# A helical minibinder against the ascorbate-specific PTS transporter

The target, from the bacterial PTS system ascorbate-specific transporter subunits IICB, possibly a single domain: MVNVLCVCAVGVGSSLMLKMNAEKVLQSKGFEVHAENTNVTGAGGMSCDILVTTPDVYGNIRNCTAKHVILMENMVSKRELDEKISAIVGEL

The 65-residue starting binder: SNNPEEEEEREIIEVVKEIVEKLKKEGVSSSEIKRVLREIKRAVKKYAGDIRVIRVIERLIKELD

Predicted starting complex, target first:
């Protein structure tokens, strides 16, 4: 089970896209996935295997414990997410 | 051979449509679904700037009217 936390500043809709893309990418690689989306405040005090967010949002998250942090440049790009997840799959 | 920009456009549109269908099945109001679509449109404008995807999202919003 890979636990993924998705956080973005734009809103619920864009974080839903990130959540669904993360599920699709990790499931396609053979992992069992539990993904959640939340805001900066909701991420505080949480722990996960992968935190997916953007650089500007990451700077404001407090007390989130993540084994891996993925910082997205294009938040709606499944291709970018696939590339960045692929770089860490050997550690999952 | 394949155009990766067109492929990414199709993937974004597919996920957007899946979100709309999921929210409809969960009984989410049209007003709230439109709010979600407007947030996705803002993200596409900010990060991708893809006019074709934006026009599809605008059409989906209009269909909820």
């Amino acid at each position: 089970m890979v636990n993924v936390l998705c956080v973005c500043a734009v809103g619920v809709g864009s974080s839903l896209m990130l959540k669904m893309n993360a599920e699709k990418v990790l499931q396609s690689k053979g992992f069992e996935v539990h993904a959640e989306n939340t805001n900066v405040t909701g991420a505080g005090g949480m722990s996960c295997d992968i935190l997916v967010t953007t650089p500007d949002v990451y700077g404001n998250i407090r007390n989130c414990t993540a084994k891996h942090v993925i910082l997205m440049e294009n938040m709606v790009s499944k291709r970018e997410l696939d590339e960045k997840i692929s770089a860490i799959v050997g550690e999952l | 051979s394949n155009n990766p920009e067109e492929e990414e456009e199709r993937e974004i549109i597919e996920v957007v449509k899946e979100i709309v269908e999921k929210l409809k099945k969960e009984g989410v109001s049209s007003s709230e679904i439109k709010r979600v679509l407007r947030e996705i449109k803002r993200a596409v404008k900010k990060y991708a700037g893809d006019i074709r995807v934006i026009r599809v999202i605008e059409r989906l919003i209009k269909e909820l009217d």

The site centred on a target loop, A9 to G11, and the following helix, which presented V12, G13, S14, L16, M17, M20, N21 and K24. Beside these lay T54, D56 and a second loop, E73 to S77, leading into helical K78 to E80. The binder faced this surface with its first two helices.

Each mutant was built on the best design so far, the incumbent, and compared with it. All structures and outcomes here were predicted by computation, and none was checked at the bench.

## The rim from N74 to R79

E8T, in binder helix 1, was predicted to weaken binding. The glutamate had packed against target S77, hydrogen-bonded to it and formed a salt bridge with target R79. Threonine only grazed R79. Being shorter and uncharged, it probably could neither reach the serine nor pair with the arginine, and E8 was kept.

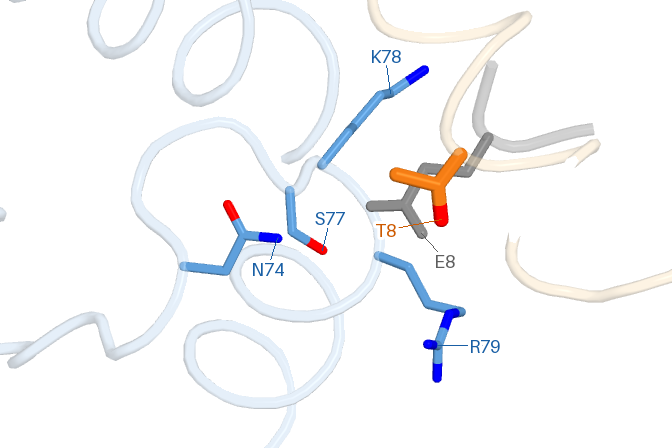
E8T near target N74, S77, K78 and R79, with the old side chain in gray, the new one in orange and target residues in blue. These views use one predicted model apiece and draw its polar contacts as dashes; the text follows the consensus of the predictions, so the two can differ.

Y47D, in helix 2, also scored below the incumbent. The tyrosine had rested on target N74 and M75, whereas aspartate made no lasting contact. A broad ring can cover a methionine and its neighbouring loop, which a short carboxylate that prefers water is poorly equipped to do. The starting design remained the incumbent.

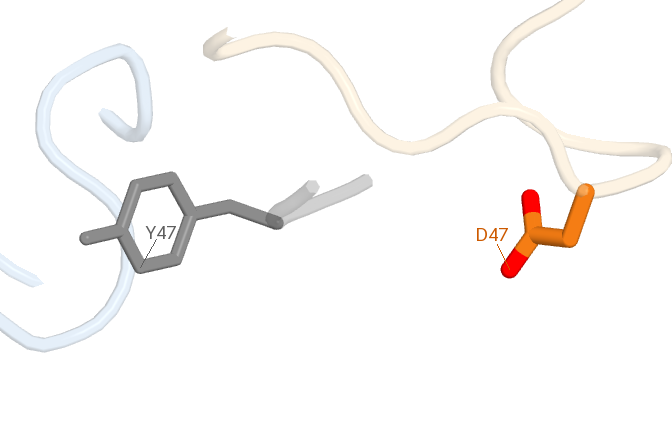
Y47D, with the old binder overlaid on the new pose and no target residue near enough to draw.

## The glycine-rich turn and nearby D56

The double mutant P4E/E39Q was predicted to bind better. Position 4, in helix 1, only brushed target R79 as either residue. In helix 2, E39 had packed on target G11 and hydrogen-bonded to the backbone of V12 and G13. Q39 kept the G11 packing, added packing on S14 and moved its backbone hydrogen bonds to G13 and S14. Binder A43 also settled against target V10.

Glycines leave the backbone accessible, and a neutral amide can donate and accept hydrogen bonds there without burying a charge. That may explain the gain, though neither mutation was tried alone. Both were carried forward in the new incumbent.

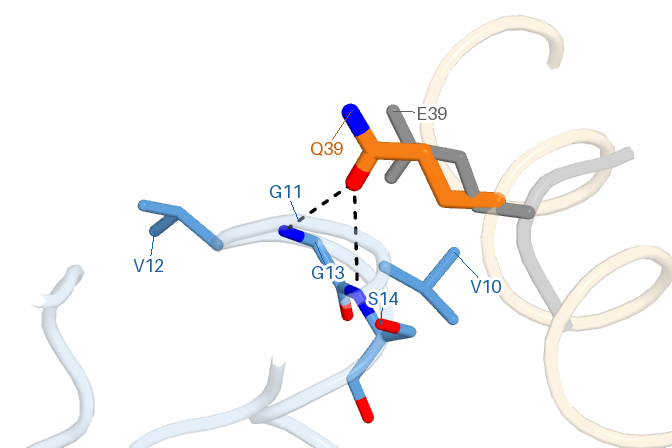
E39Q beside target V10, G11, V12, G13 and S14.

I12T together with K46R was predicted to be severely damaging. I12, in helix 1, had packed on target V76, but threonine made only glancing contact with V76 and M17. In helix 2, arginine preserved the salt bridge from position 46 to target D56. Elsewhere, binder Q39 lost its hold on target S14, and binder Y47 left target T54. The smaller, more polar residue at 12 was a plausible cause, but this pair could not separate the two mutations. Neither was kept.

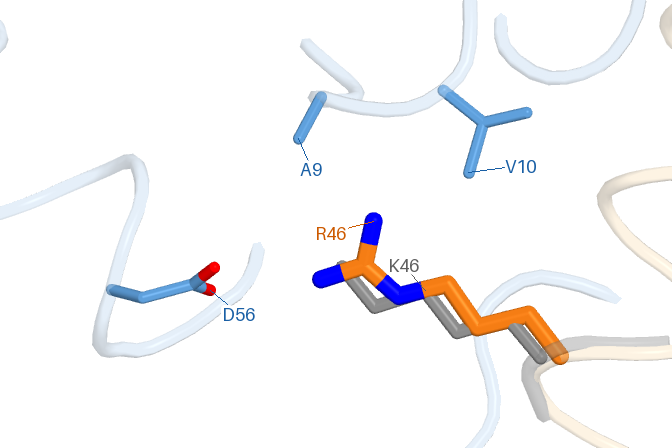
K46R, from the I12T/K46R mutant, with target A9, V10 and D56.

S30A with K46R was predicted to be tolerated, scoring about level with the incumbent. Position 30, in helix 2, had no steady contact with the target before or after, and R46 again paired with target D56. Binder E4 gained a salt bridge to target R79 and binder V44 packed on target V76, while binder A43 slipped off target V10. The incumbent stayed, and the result pointed suspicion for the previous loss toward I12T.

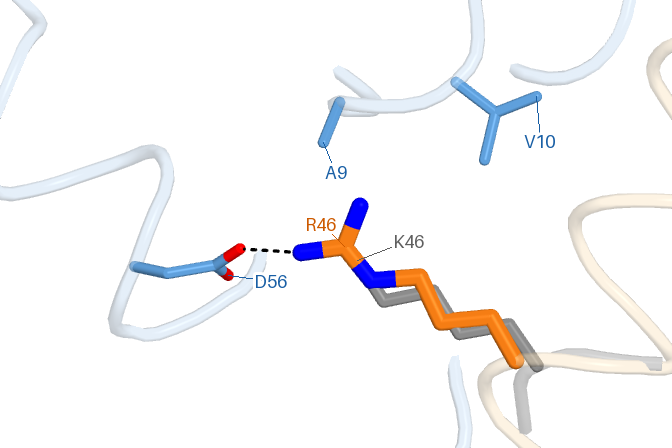
K46R, from the S30A/K46R mutant, with target A9, V10 and D56.

## The face around S14 and M17

The helix 2 mutation I40V was predicted to destabilize the complex. Isoleucine had packed on both target S14 and M17, and valine reached only M17. The contact between binder A43 and target V10 disappeared too. Removing one methylene group apparently left this central spot underfilled, so I40 was retained.

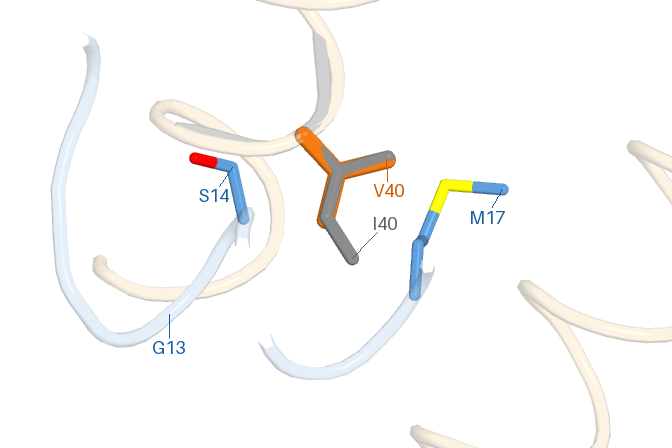
I40V facing target G13, S14 and M17.

V16A, in helix 1, scored below the incumbent as well. Valine had packed against target M17, which alanine scarcely reached. Binder I12 picked up contact with M17, but binder Q39 and I40 both lost target S14. The valine probably helped enclose the methionine and keep the two helices seated, and it stayed.

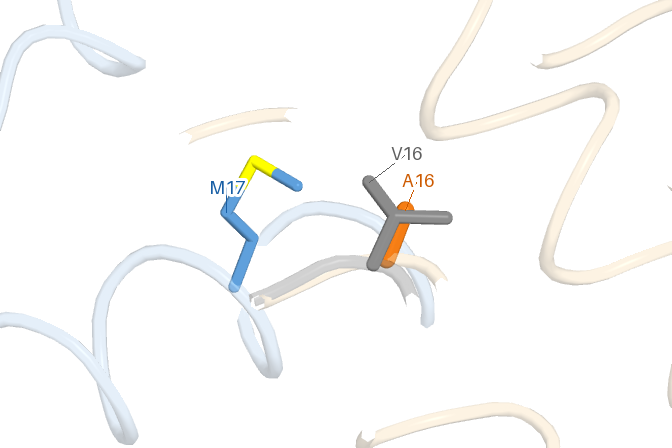
V16A next to target M17.

A43K was predicted to bind far worse. This helix 2 alanine had packed on target V10 and M75, and lysine gave up both to lie against S14. Binder Q39 lost S14 and gained a hydrogen bond to the V12 backbone, while target G13 exchanged binder V36 for I40. A long, charged side chain seemed not to fit the tight, nonpolar space, forcing the helix to shift. The mutation was dropped.

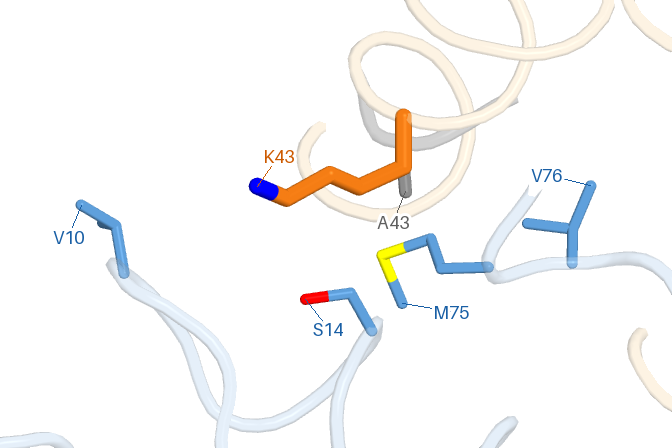
A43K among target V10, S14, M75 and V76.

## Along V76, S77 and K78

E11N, in helix 1, was predicted to be advantageous. Its own contacts did not explain why, since both residues merely skimmed target K78. The differences lay nearby: binder E4 formed a salt bridge with target R79, and binder E8 gained hydrogen bonds to the backbone of K78 and R79. Removing one charge from a very acidic stretch may have let the remaining glutamates settle more favorably. The new incumbent carried P4E, E11N and E39Q.

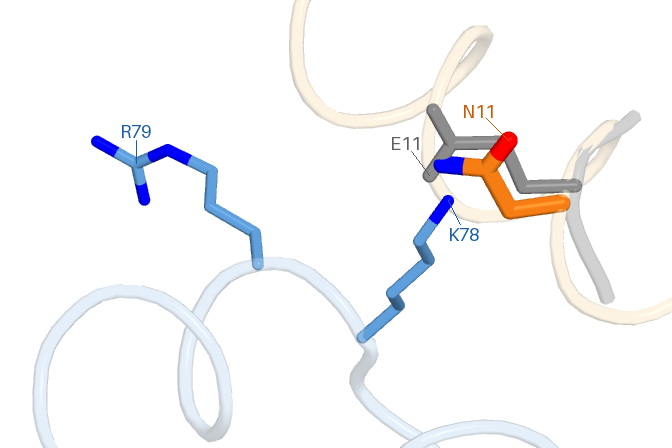
E11N near target K78 and R79.

N3P combined with A48S left predicted binding essentially unchanged. Position 3, at the start of helix 1, made no regular contact with the target as either residue. Position 48, in helix 2, lightly touched target N74 and V76 both before and after. These peripheral positions appeared to accept the changes, but neither mutation was adopted.

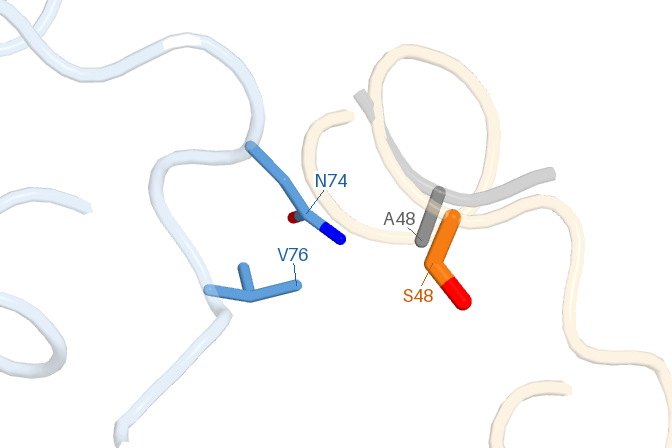
A48S beside target N74 and V76.

Pairing I12T with A48S was predicted to weaken binding. Threonine again replaced firm packing on target V76 with faint contact to V76 and M17, and S48 grazed only N74. Binder Q39 moved from target S14 toward the V12 backbone, and binder I40 replaced V36 against target G13. Both I12T mutants had now lost ground, while each partner mutation had been tolerated in another pairing. The likeliest reading was that V76 needed a full-sized hydrophobic neighbour, and I12 remained.

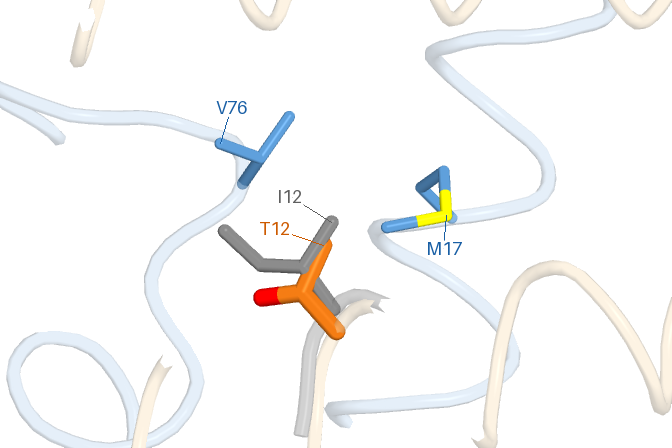
I12T with target M17 and V76.

The helix 1 pair E8F/E18D scored far below the incumbent. Phenylalanine packed on target V76 and S77 but could not reproduce the glutamate's hydrogen bonds to S77 and the backbone of K78 and R79. D18 kept the salt bridge to target K24 with a shorter reach. Binder V16 lost target M17, binder V36 lost target G13, and binder Q39 traded its S14 hydrogen bond for one to V12.

As with E8T, the loss of polar contacts at position 8 offered an explanation, although a contribution from E18D could not be excluded. Both glutamates were kept.

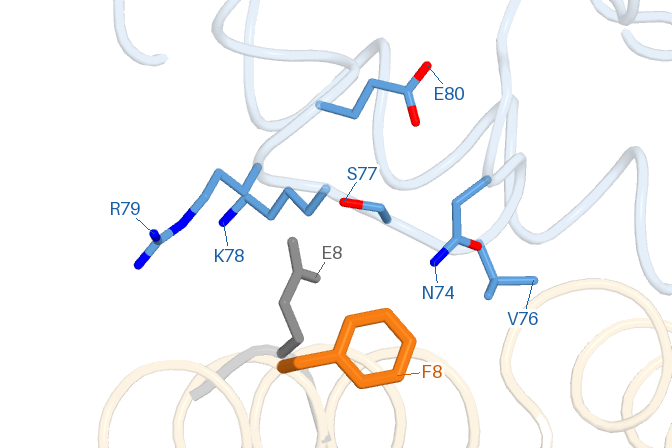
E8F against target N74, V76, S77, K78, R79 and E80.

## From D56 across the site to K24

K46R on its own was predicted to be tolerated, with no clear gain or loss. Arginine maintained the salt bridge to target D56, so either long, positive side chain seemed to serve. The bridge between binder E4 and target R79 disappeared without evident cost, suggesting that it mattered little. The incumbent kept its lysine.

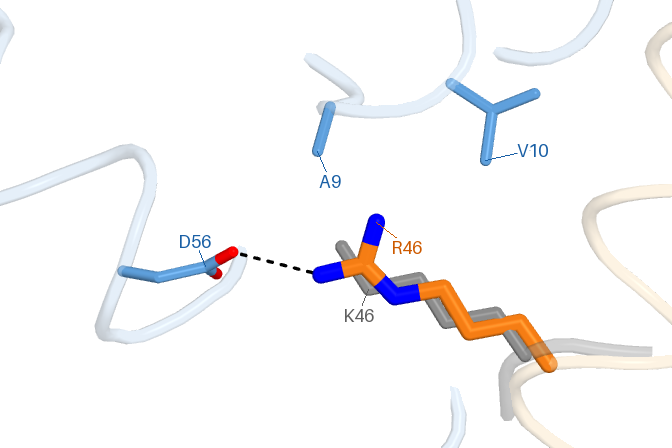
K46R as a single mutation, with target A9, V10 and D56.

V44A with K46A, both in helix 2, was predicted to destabilize the complex greatly. Position 44 touched target V76 only lightly as either residue, but A46 lost the D56 salt bridge and all steady contact with the target. Binder Y47 moved off target T54 and onto E73, binder Q39 lost packing on target S14, and binder I12 gained target M17. The missing charge pair was the most visible cause, though the smaller residue at 44 might also have loosened the binder's own packing. Neither was carried forward.

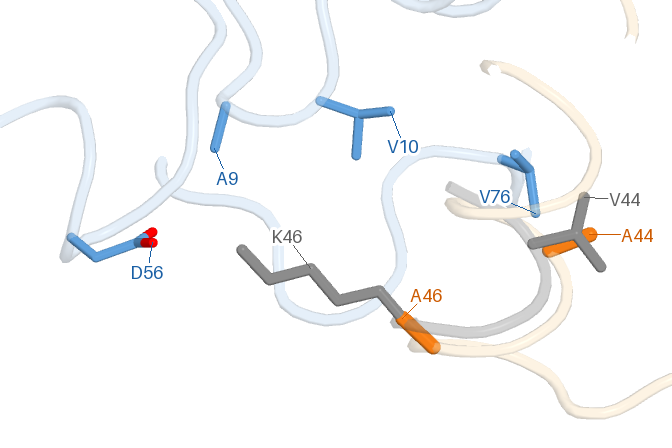
V44A and K46A with target A9, V10, D56 and V76.

E18M, in helix 1, was predicted to be damaging. Methionine packed on target M20 but gave up the salt bridge to K24. Binder N11 and E14 took over polar contacts with that lysine, while binder V15 lost its packing on it. Across the interface, binder Q39 and A43 lost packing on target S14 and M75, respectively. The added hydrophobic contact apparently did not repay this rearrangement, and E18 stayed.

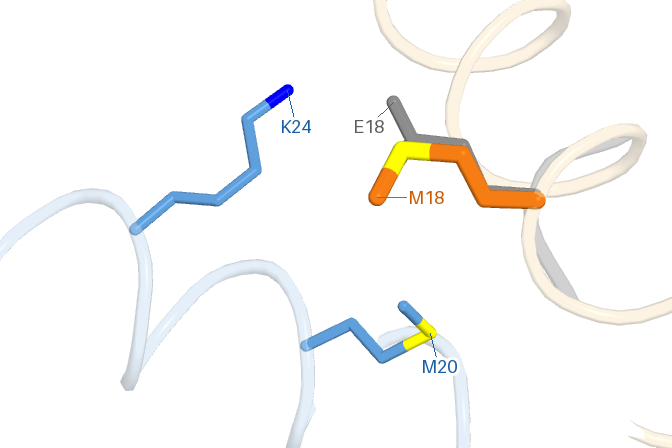
E18M near target M20 and K24.

I40Y was predicted to weaken binding sharply. Tyrosine kept the contacts with target S14 and M17 and added G13. However, binder V16 lost target M17 and binder Q39 lost its hold on S14, although binder E18 gained packing on target M20. The ring probably crowded out its neighbours. With valine also scoring below isoleucine, position 40 appeared to need a close match in size, and I40 was kept.

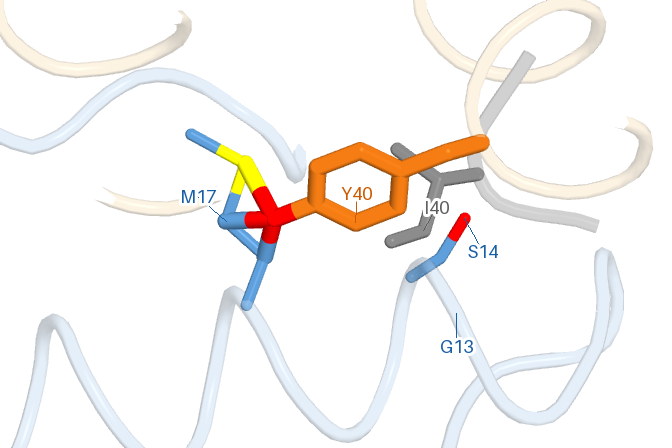
I40Y against target G13, S14 and M17.

## What the target wants

The best design overall carried P4E, E11N and E39Q. It scored far above the starting binder, and its interface was predicted with confidence.

Its sequence: SNNEEEEEERNIIEVVKEIVEKLKKEGVSSSEIKRVLRQIKRAVKKYAGDIRVIRVIERLIKELD

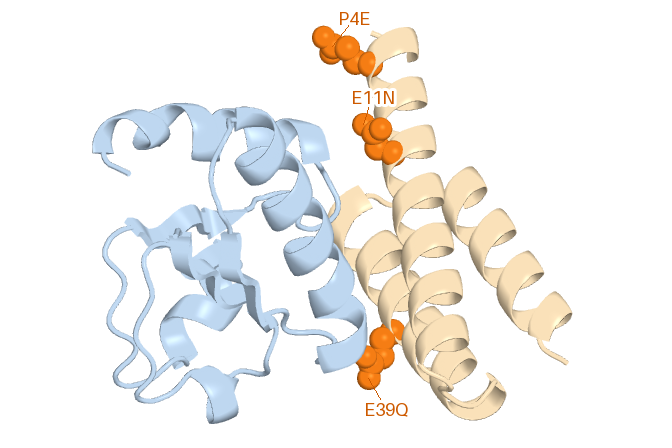
The final complex, with the target in pale blue, the binder in pale orange and the side chains that differ from the start as orange spheres.

The predictions favored a closely fitted aliphatic centre. Binder V16 and I40 packed on target M17, joined by V15 and I19, which were never varied. I12 covered target V76, and small A43 sat against target M75. Beside this centre, the favored design placed an amide, Q39, on the backbone of target G13 and S14, and an aromatic ring, Y47, over target T54, N74 and M75.

At the rim, the predictions favored glutamate at binder position 8 for target S77 to R79, glutamate at 18 for target K24, and lysine or arginine at 46 for target D56. Neutral asparagine was preferred to glutamate at 11, and positions 3, 30 and 48 accepted the substitutions tried.

The changes to avoid, by these predictions, were shrinking the central hydrophobic residues, putting bulky side chains at 40 or 43, replacing the ring at 47 with a short acid, and trading the rim's polar contacts for hydrophobic ones. Many mutants that scored below the incumbent also loosened binder Q39 from target S14, even from a distance, making that contact a useful sign of a well-seated binder.